Researcher: The target is an antibiotic biosynthesis monooxygenase from Actinomycetota: MLVVTRYVVPAEEADDFSGLAAAALEALTARPGCTAGWVGRAVDDATLWTLTTTWTNVGAYRRALSAYDVKVRAVPLMYRAVDEATAYEPIVTWSPGSGTQNHEPARSVDADAAHPGE

The starting nanobody, numbered sequentially along its chain, is: QVQLQESGGGLVQPGGSLRLSCAASGFVDTLDALYWVRQAPGEGREWVSVIFRDDDFTYYADSVKGRFTIARDNVKNTLYLLMDSLKSDDTAVYYCAASEGLAFTLSEVEHWGQGTQVTVSS

This is the structural model for those sequences.
Amino acid sequence: MLVVTRYVVPAEEADDFSGLAAAALEALTARPGCTAGWVGRAVDDATLWTLTTTWTNVGAYRRALSAYDVKVRAVPLMYRAVDEATAYEPIVTWSPGSGTQNHEPARSVDADAAHPGE
Amino acid sequence: QVQLQESGGGLVQPGGSLRLSCAASGFVDTLDALYWVRQAPGEGREWVSVIFRDDDFTYYADSVKGRFTIARDNVKNTLYLLMDSLKSDDTAVYYCAASEGLAFTLSEVEHWGQGTQVTVSS
């Protein structure tokens, strides 16, 4: 489970935003099932920022959003995100240790849709 | 399946108050969050407030913080927005909305009401 929120931040607000984003990341990464996270800024546009987290599954992410610390420190920031999709299922992943992995899409809910016996 | 119906809009003077209501019906047990969203004439939609089903945690947009209060009645399956100290900038169509998870962007919101007009004019 990959979650990406993108933000347009005026340059004069960058230090304050960085602090809020770091606090949001700390709250999120403390939750069970968070597997990675970072705050990034676009190399060629200092006004564009991301908050990115990865989760073992969608359930872990939804449970993290129910935590009070996340609701206080992360959720208010995330409501400032650019209006676009934020939650993504991994389709293909790679790491140095595991190599390339292909994942069956959860949206293909009928991966067993050929229901042979029905 | 989830149905949302707003009411309580109207014309009010600056500094006045209104209470909006939203009746929810259908499979409401699957909803994790309830929202108020508004759209001013000629503008995009914007968040007003959220209330989380599990613990009634609330969030308010900076533009309404301290003036508006979101509340819900679980027995009646009704969401409220108490609007105080209304300004002309609060003139908009107000939508009740709901999601099965937390939606942080408007494109992620799954269920919408039809909207109720609020007009703040002297």
């Amino acid at each position: 489970m990959l979650v990406v929120t993108r933000y347009v931040v005026p340059a004069e607000e960058a230090d304050d935003f960085s602090g809020l984003a770091a606090a949001a990341l700390e709250a999120l990464t403390a939750r069970p099932g968070c597997t990675a996270g970072w705050v990034g800024r676009a190399v060629d546009d200092a006004t564009l920022w991301t908050l990115t987290t990865t989760w073992t599954n969608v359930g872990a992410y939804r449970r993290a959003l129910s935590a009070y610390d996340v609701k206080v420190r992360a959720v208010p920031l995330m409501y400032r995100a650019v209006d676009e999709a934020t939650a993504y299922e991994p389709i293909v992943t790679w790491s140095p240790g595991s190599g390339t992995q292909n994942h069956e899409p959860a949206r293909s809910v009928d991966a067993d849709a050929a229901h042979p016996g029905e | 399946q989830v149905q949302l119906q707003e009411s309580g809009g109207g014309l009010v003077q600056p500094g006045g108050s209104l209470r909006l209501s939203c009746a929810a019906s259908g499979f409401v047990d699957t909803l994790d969050a309830l929202y108020w969203v508004r759209q001013a004439p000629g503008e995009g939609r914007e968040w007003v407030s959220v209330i989380f089903r599990d613990d009634d945690f609330t969030y308010y947009a900076d533009s309404v913080k301290g003036r508006f209060t979101i509340a819900r009645d679980n027995v009646k399956n009704t969401l409220y927005l108490l609007m105080d100290s209304l300004k002309s900038d609060d003139t908009a169509v107000y939508y009740c909305a709901a999601s099965e998870g937390l939606a942080f962007t408007l494109s992620e919101v799954e269920h919408w009401g039809q909207g109720t007009q609020v007009t703040v004019s002297s």

Modeller: Every structure and binding outcome here is a computed prediction, with no assay behind it.

Researcher: In the binder's CDR3 loop, G101 grazes target R62 and L102 rests on target L65. Does G101H+L102E reduce affinity?

Modeller: No, predicted affinity increases, and this candidate becomes the reference, the design that later substitutions build on. H101 lies against R62 and hydrogen-bonds to it, while E102 still touches L65. Giving position 101 a side chain may explain the gain, though the two substitutions aren't separated.

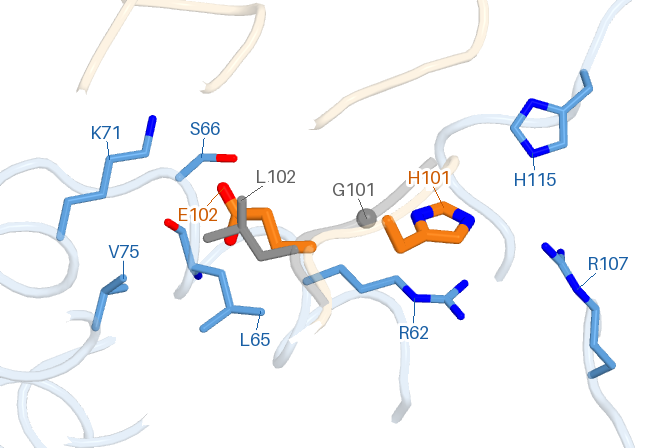
G101H+L102E near target R62 and L65, with old side chains gray, new ones orange and target residues blue. In every panel, a dashed line is a polar contact in that particular model; the text follows the consensus of the predictions, so the two can differ.

Researcher: Binder E102 touches target L65, and S107 hydrogen-bonds to target D83 through both backbone and side chain. Any binding benefit from E102D+S107Y?

Modeller: None, it's a predicted liability. D102 still meets L65. Y107 keeps the backbone bond and spreads over target D83, E84 and A85, but the side-chain bond goes, as does binder A103's backbone bond to target Y79. The added surface apparently doesn't repay those losses.

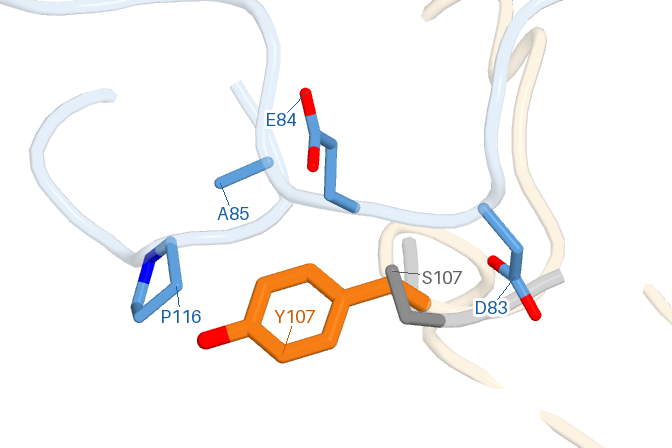
S107Y beside target D83, E84 and A85.

Researcher: Binder Y35 only brushes target Y79, and E100 has no steady partner. How would binding shift with Y35V+E100L?

Modeller: It is predicted to weaken. Neither new residue makes lasting contact, while binder F52 leaves target K71 and A103 loses its bond to Y79. One or both original residues may help position the binding loops.

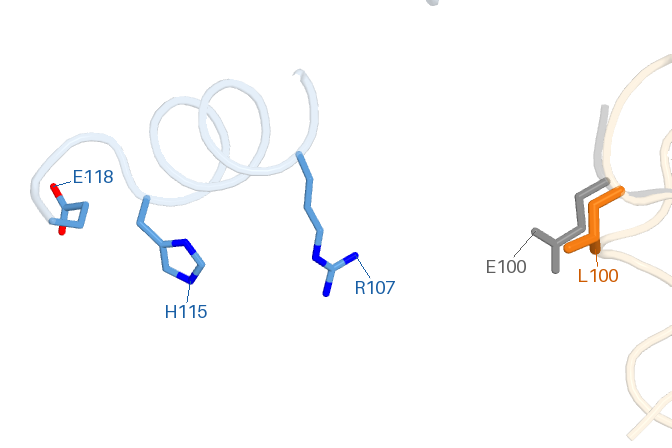
E100L with target R107, H115 and E118.

Researcher: Binder F104 sits among target L65, V75, M78 and Y79. Assess whether F104D damages binding.

Modeller: It does; predicted binding suffers severely. The complex has no reliable arrangement, so new contacts can't be described. Replacing an aromatic ring with a small, charged group probably leaves this hydrophobic patch unfilled and makes burial costly.

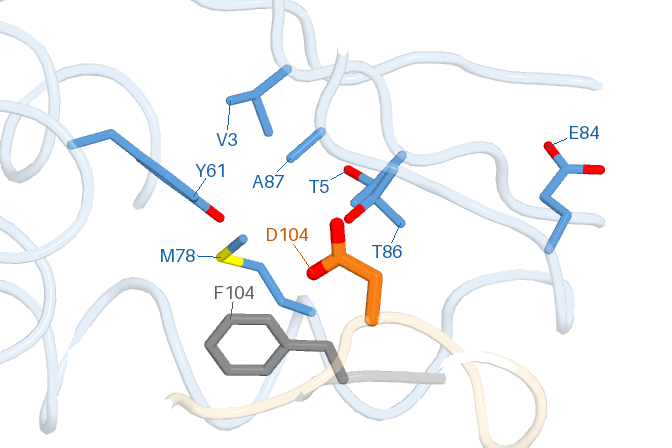
F104D laid onto the reference's pose, near target Y61, M78 and E84.

Researcher: Binder H101 bonds to target R62. T105 touches target D83 and E84 and hydrogen-bonds to E84's backbone. Does H101D+T105N reduce affinity?

Modeller: Yes, modelled affinity decreases, although D101 forms a salt bridge with R62. N105 touches E84 without the hydrogen bond, binder S107 loses its bonds to D83, and binder E108 loses its bond to target T86's backbone. Disturbing that network seems to outweigh the new charge pair.

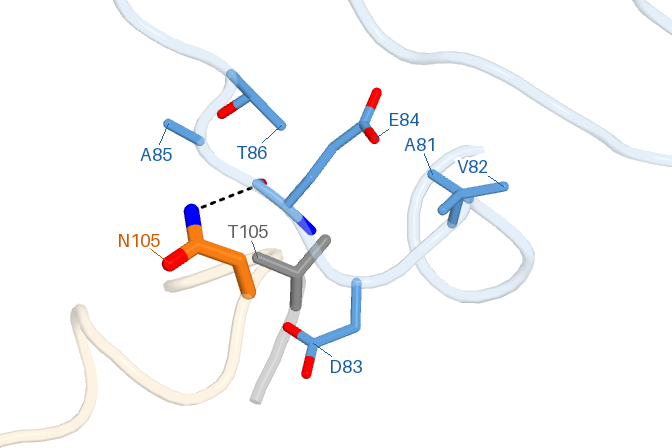
T105N beside the target stretch from A81 to T86.

Researcher: In CDR2, D55 makes a salt bridge with target K71, and F57 leans on target K71 and V72. Any benefit from D55Y+F57E?

Modeller: None, it's a large predicted liability, and the binder can't be placed with confidence. Removing both a charge partner and an aromatic neighbor of K71 plausibly undoes this part of the interface, but I can't divide the blame.

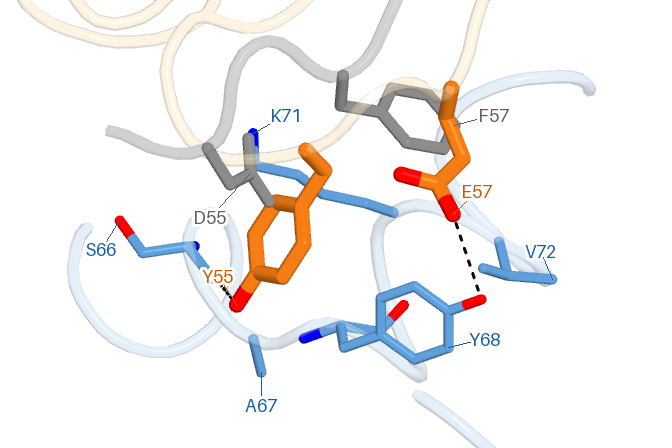
D55Y+F57E near target Y68, K71 and V72.

Researcher: How would binding shift with F57L alone, replacing that ring against target K71 and V72?

Modeller: It is expected to weaken. L57 keeps both neighbors and adds target Y68, yet binder D55 no longer presses against K71, and hydrogen bonds from H101 to target R62 and from S107 to target D83 disappear. The flat ring may seat the whole binder better than branched leucine.

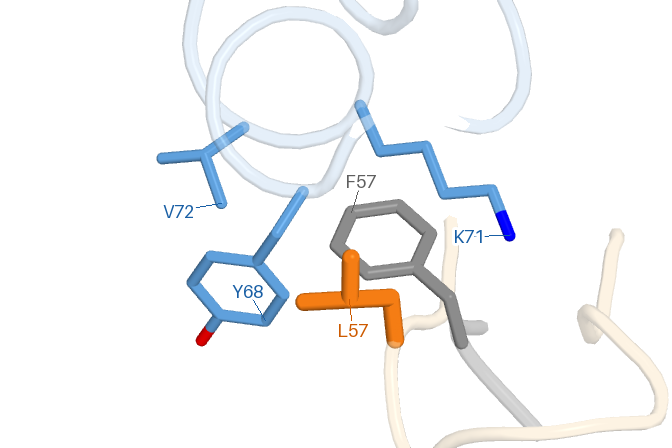
F57L among target Y68, K71 and V72.

Researcher: Also in CDR2, Y59 lies against target P76 and Y79. Assess whether Y59R damages binding.

Modeller: It does; binding suffers in the prediction. R59 reaches both residues and target V75, but binder F57 loses target V72 and H101 loses its bond to target R62. This largely nonpolar helical surface probably suits a ring better than a flexible, charged chain.

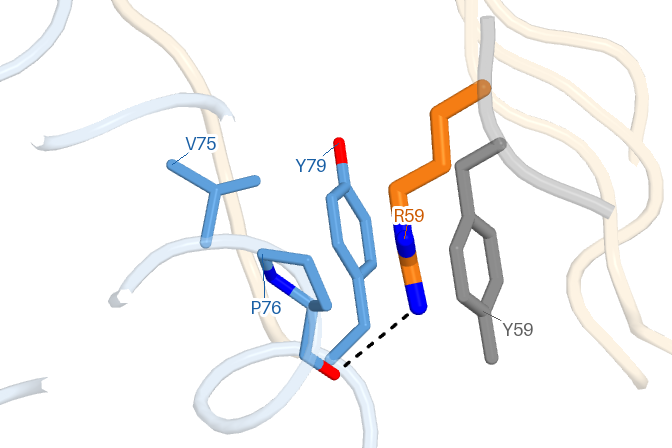
Y59R against target V75, P76 and Y79.

Researcher: In CDR3, L106 makes a backbone hydrogen bond to target D83. Does L106P reduce affinity?

Modeller: No, computed affinity increases, so L106P joins the reference. Proline has no backbone NH to donate and instead nestles against D83. The binder's framework R45 gains a salt bridge with D83, and S107 now touches target E84. Proline's rigidity may hold the loop in a shape that favors these contacts.

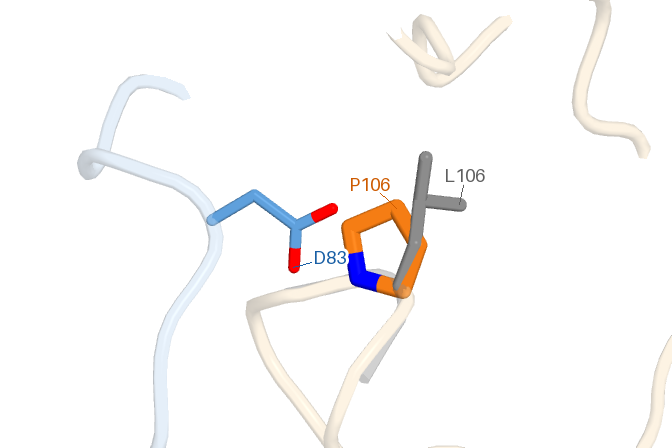
L106P beside target D83.

Researcher: Binder F57 contacts target K71 and V72. E108 rests on target A85 and T86, bonding to T86's backbone and side chain. Any benefit from F57Y+E108V?

Modeller: None, predicted binding falls sharply, with no trustworthy placement of the binder. Valine can't make glutamate's side-chain hydrogen bonds, which is a plausible cause, though tyrosine's added hydroxyl could contribute.

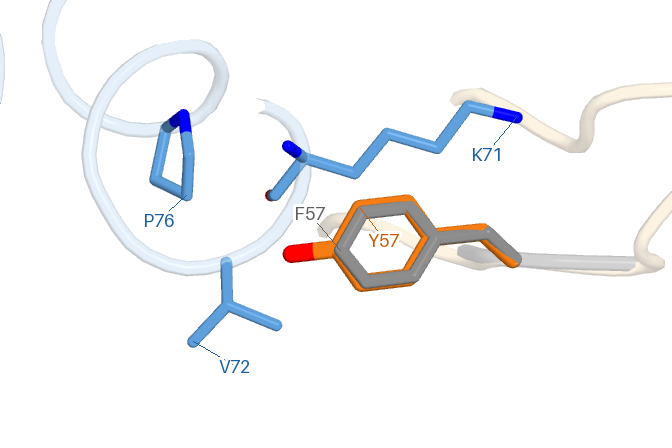
F57Y laid onto the reference's pose, near target K71, V72 and P76.

Researcher: Binder T105 touches target D83 and bonds to the backbone of target E84. How would binding shift with T105N by itself?

Modeller: It is predicted to weaken greatly. N105 stays against D83 but loses the bond. Binder R45's salt bridge and S107's backbone bond, both to D83, go too. Both candidates carrying N105 fray this network, suggesting that threonine's compact, branched side chain fits in a way asparagine can't copy.

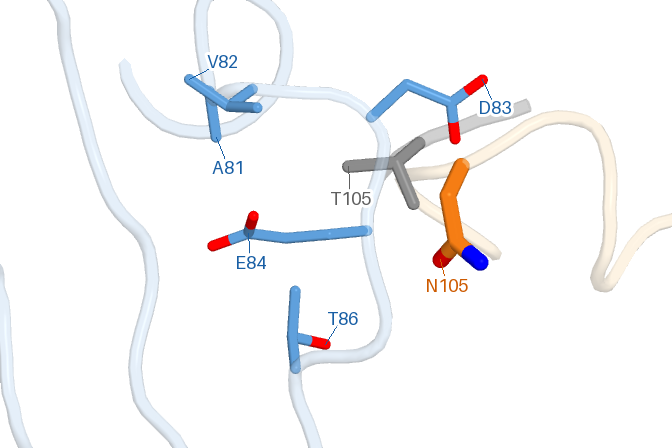
T105N with target V82, D83 and E84.

Researcher: Assess whether E108A damages binding, given the binder glutamate's contacts with target A85 and T86.

Modeller: It does; modelled binding suffers. A108 has no lasting contact with the target, and binder S107 comes away from target E84. Alanine presumably lacks both the reach and the hydrogen-bond acceptors this site uses.

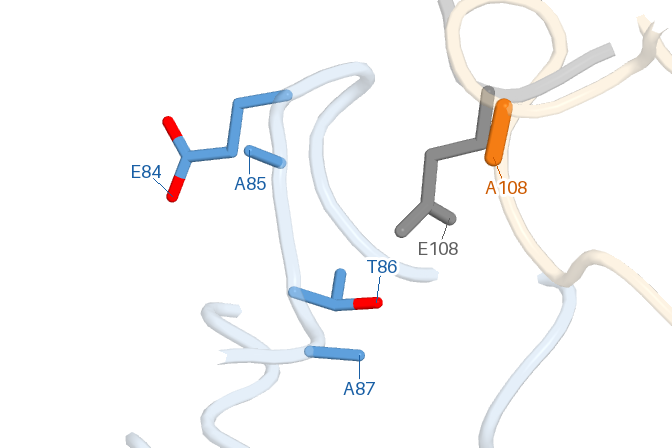
E108A near target E84, A85, T86 and A87.

Researcher: Binder P106 sits against target D83, with E108 bonded to target T86. Does P106Y+E108T reduce affinity?

Modeller: Yes, predicted affinity drops steeply. Y106 touches D83 and restores a backbone bond to it, but T108 finds no steady partner. Binder T105 and S107 also lose their bonds to target E84 and D83. A looser loop and a shorter residue at 108 may both matter.

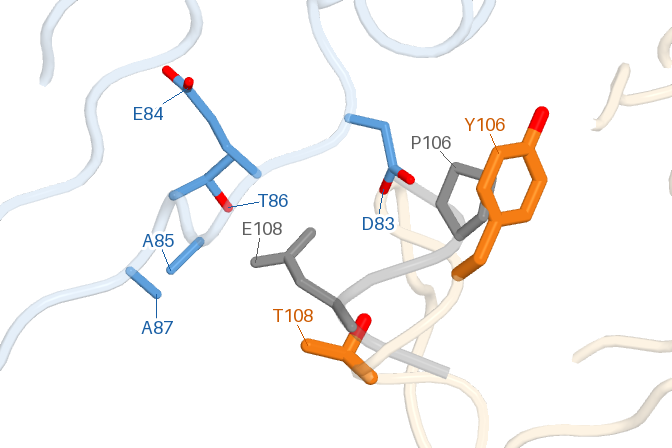
P106Y+E108T along the target stretch from D83 to A87.

Researcher: In CDR2, F52 contacts target K71 and Y79. Any binding benefit from F52L?

Modeller: Yes, a predicted benefit, and F52L enters the reference. L52 only skims K71, and binder Y35 loses contact with Y79, while E108 gains a bond to target A87's backbone. The local contacts don't explain the improvement; perhaps a smaller residue lets the binder settle differently.

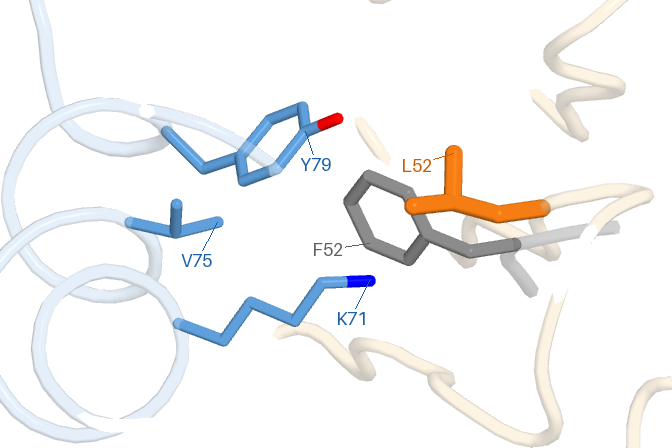
F52L near target K71, V75 and Y79.

Researcher: Binder E108 now touches target A85 and T86 and bonds to T86 and A87. How would binding shift with E108L?

Modeller: It is expected to weaken greatly. L108 retains only the A85 contact, and binder S107 loses target E84. With alanine also unfavorable, the likely requirement is hydrogen bonding, which nonpolar bulk can't supply.

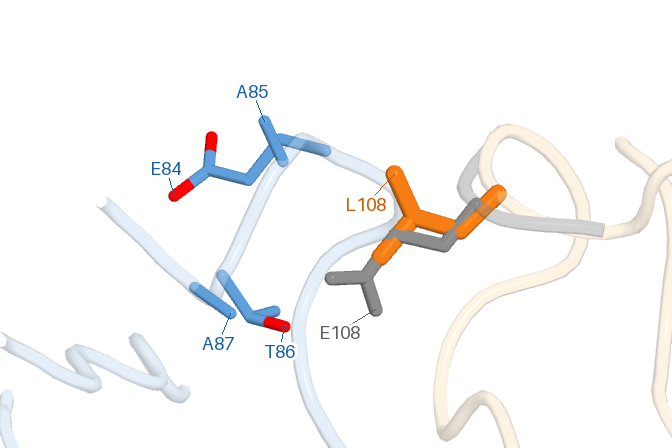
E108L beside target A85, T86 and A87.

Researcher: Binder F57 now lies on target K71 and V75, and H101 bonds to target R62. Assess whether F57E+H101Q damages binding.

Modeller: It does; computed binding suffers. E57 hardly reaches K71 despite their opposite charges, and Q101 touches R62 without a hydrogen bond. Either loss could account for the decline.

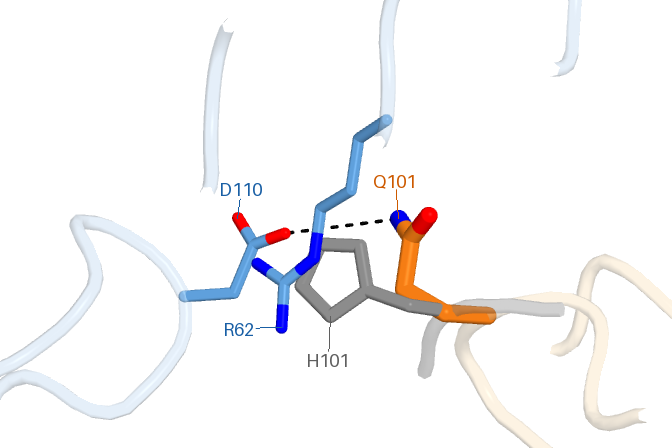
H101Q with target R62 and D110.

Researcher: Which design comes out best overall?

Modeller: The one carrying F52L+G101H+L102E+L106P. It is predicted to bind far better than the starting nanobody, with a confidently modelled interface. Its sequence is: QVQLQESGGGLVQPGGSLRLSCAASGFVDTLDALYWVRQAPGEGREWVSVILRDDDFTYYADSVKGRFTIARDNVKNTLYLLMDSLKSDDTAVYYCAASEHEAFTPSEVEHWGQGTQVTVSS

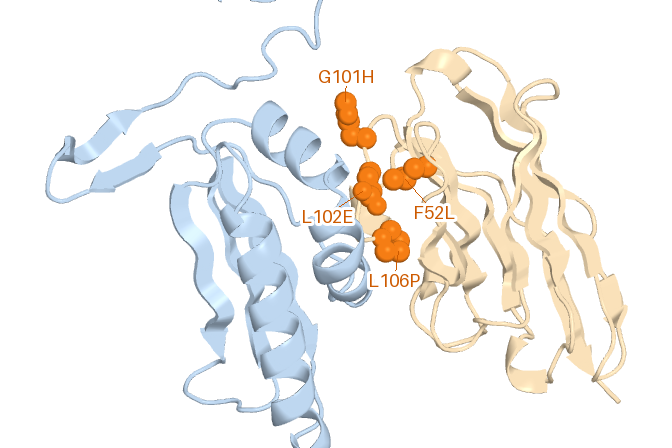
The whole final complex, target pale blue and binder pale orange, with side chains that differ from the start as orange spheres.

Researcher: What does this target want from a binder?

Modeller: On the target's helices, the predictions favor aromatic side chains: binder F104 among L65, V75, M78 and Y79, binder Y59 on P76 and Y79, and binder F57 on K71 and V75. Binder W47, V50, E102 and A103 also meet target Y79. Nearby, D55 pairs with target K71 and H101 bonds to target R62, although H101's benefit is never separated from E102's. At binder position 52, leucine is favored over the larger ring.

Along the target loop from D83 to A87, they favor precise hydrogen bonding from binder T105, S107 and E108, with a rigid P106 and a salt bridge from R45.

They argue against replacing the rings at 59 or 104 with the charged residues tried, and against leucine at 57, asparagine at 105, or short or nonpolar residues at 108. Touching more of the target is no guarantee of better predicted binding, especially when it costs hydrogen bonds elsewhere.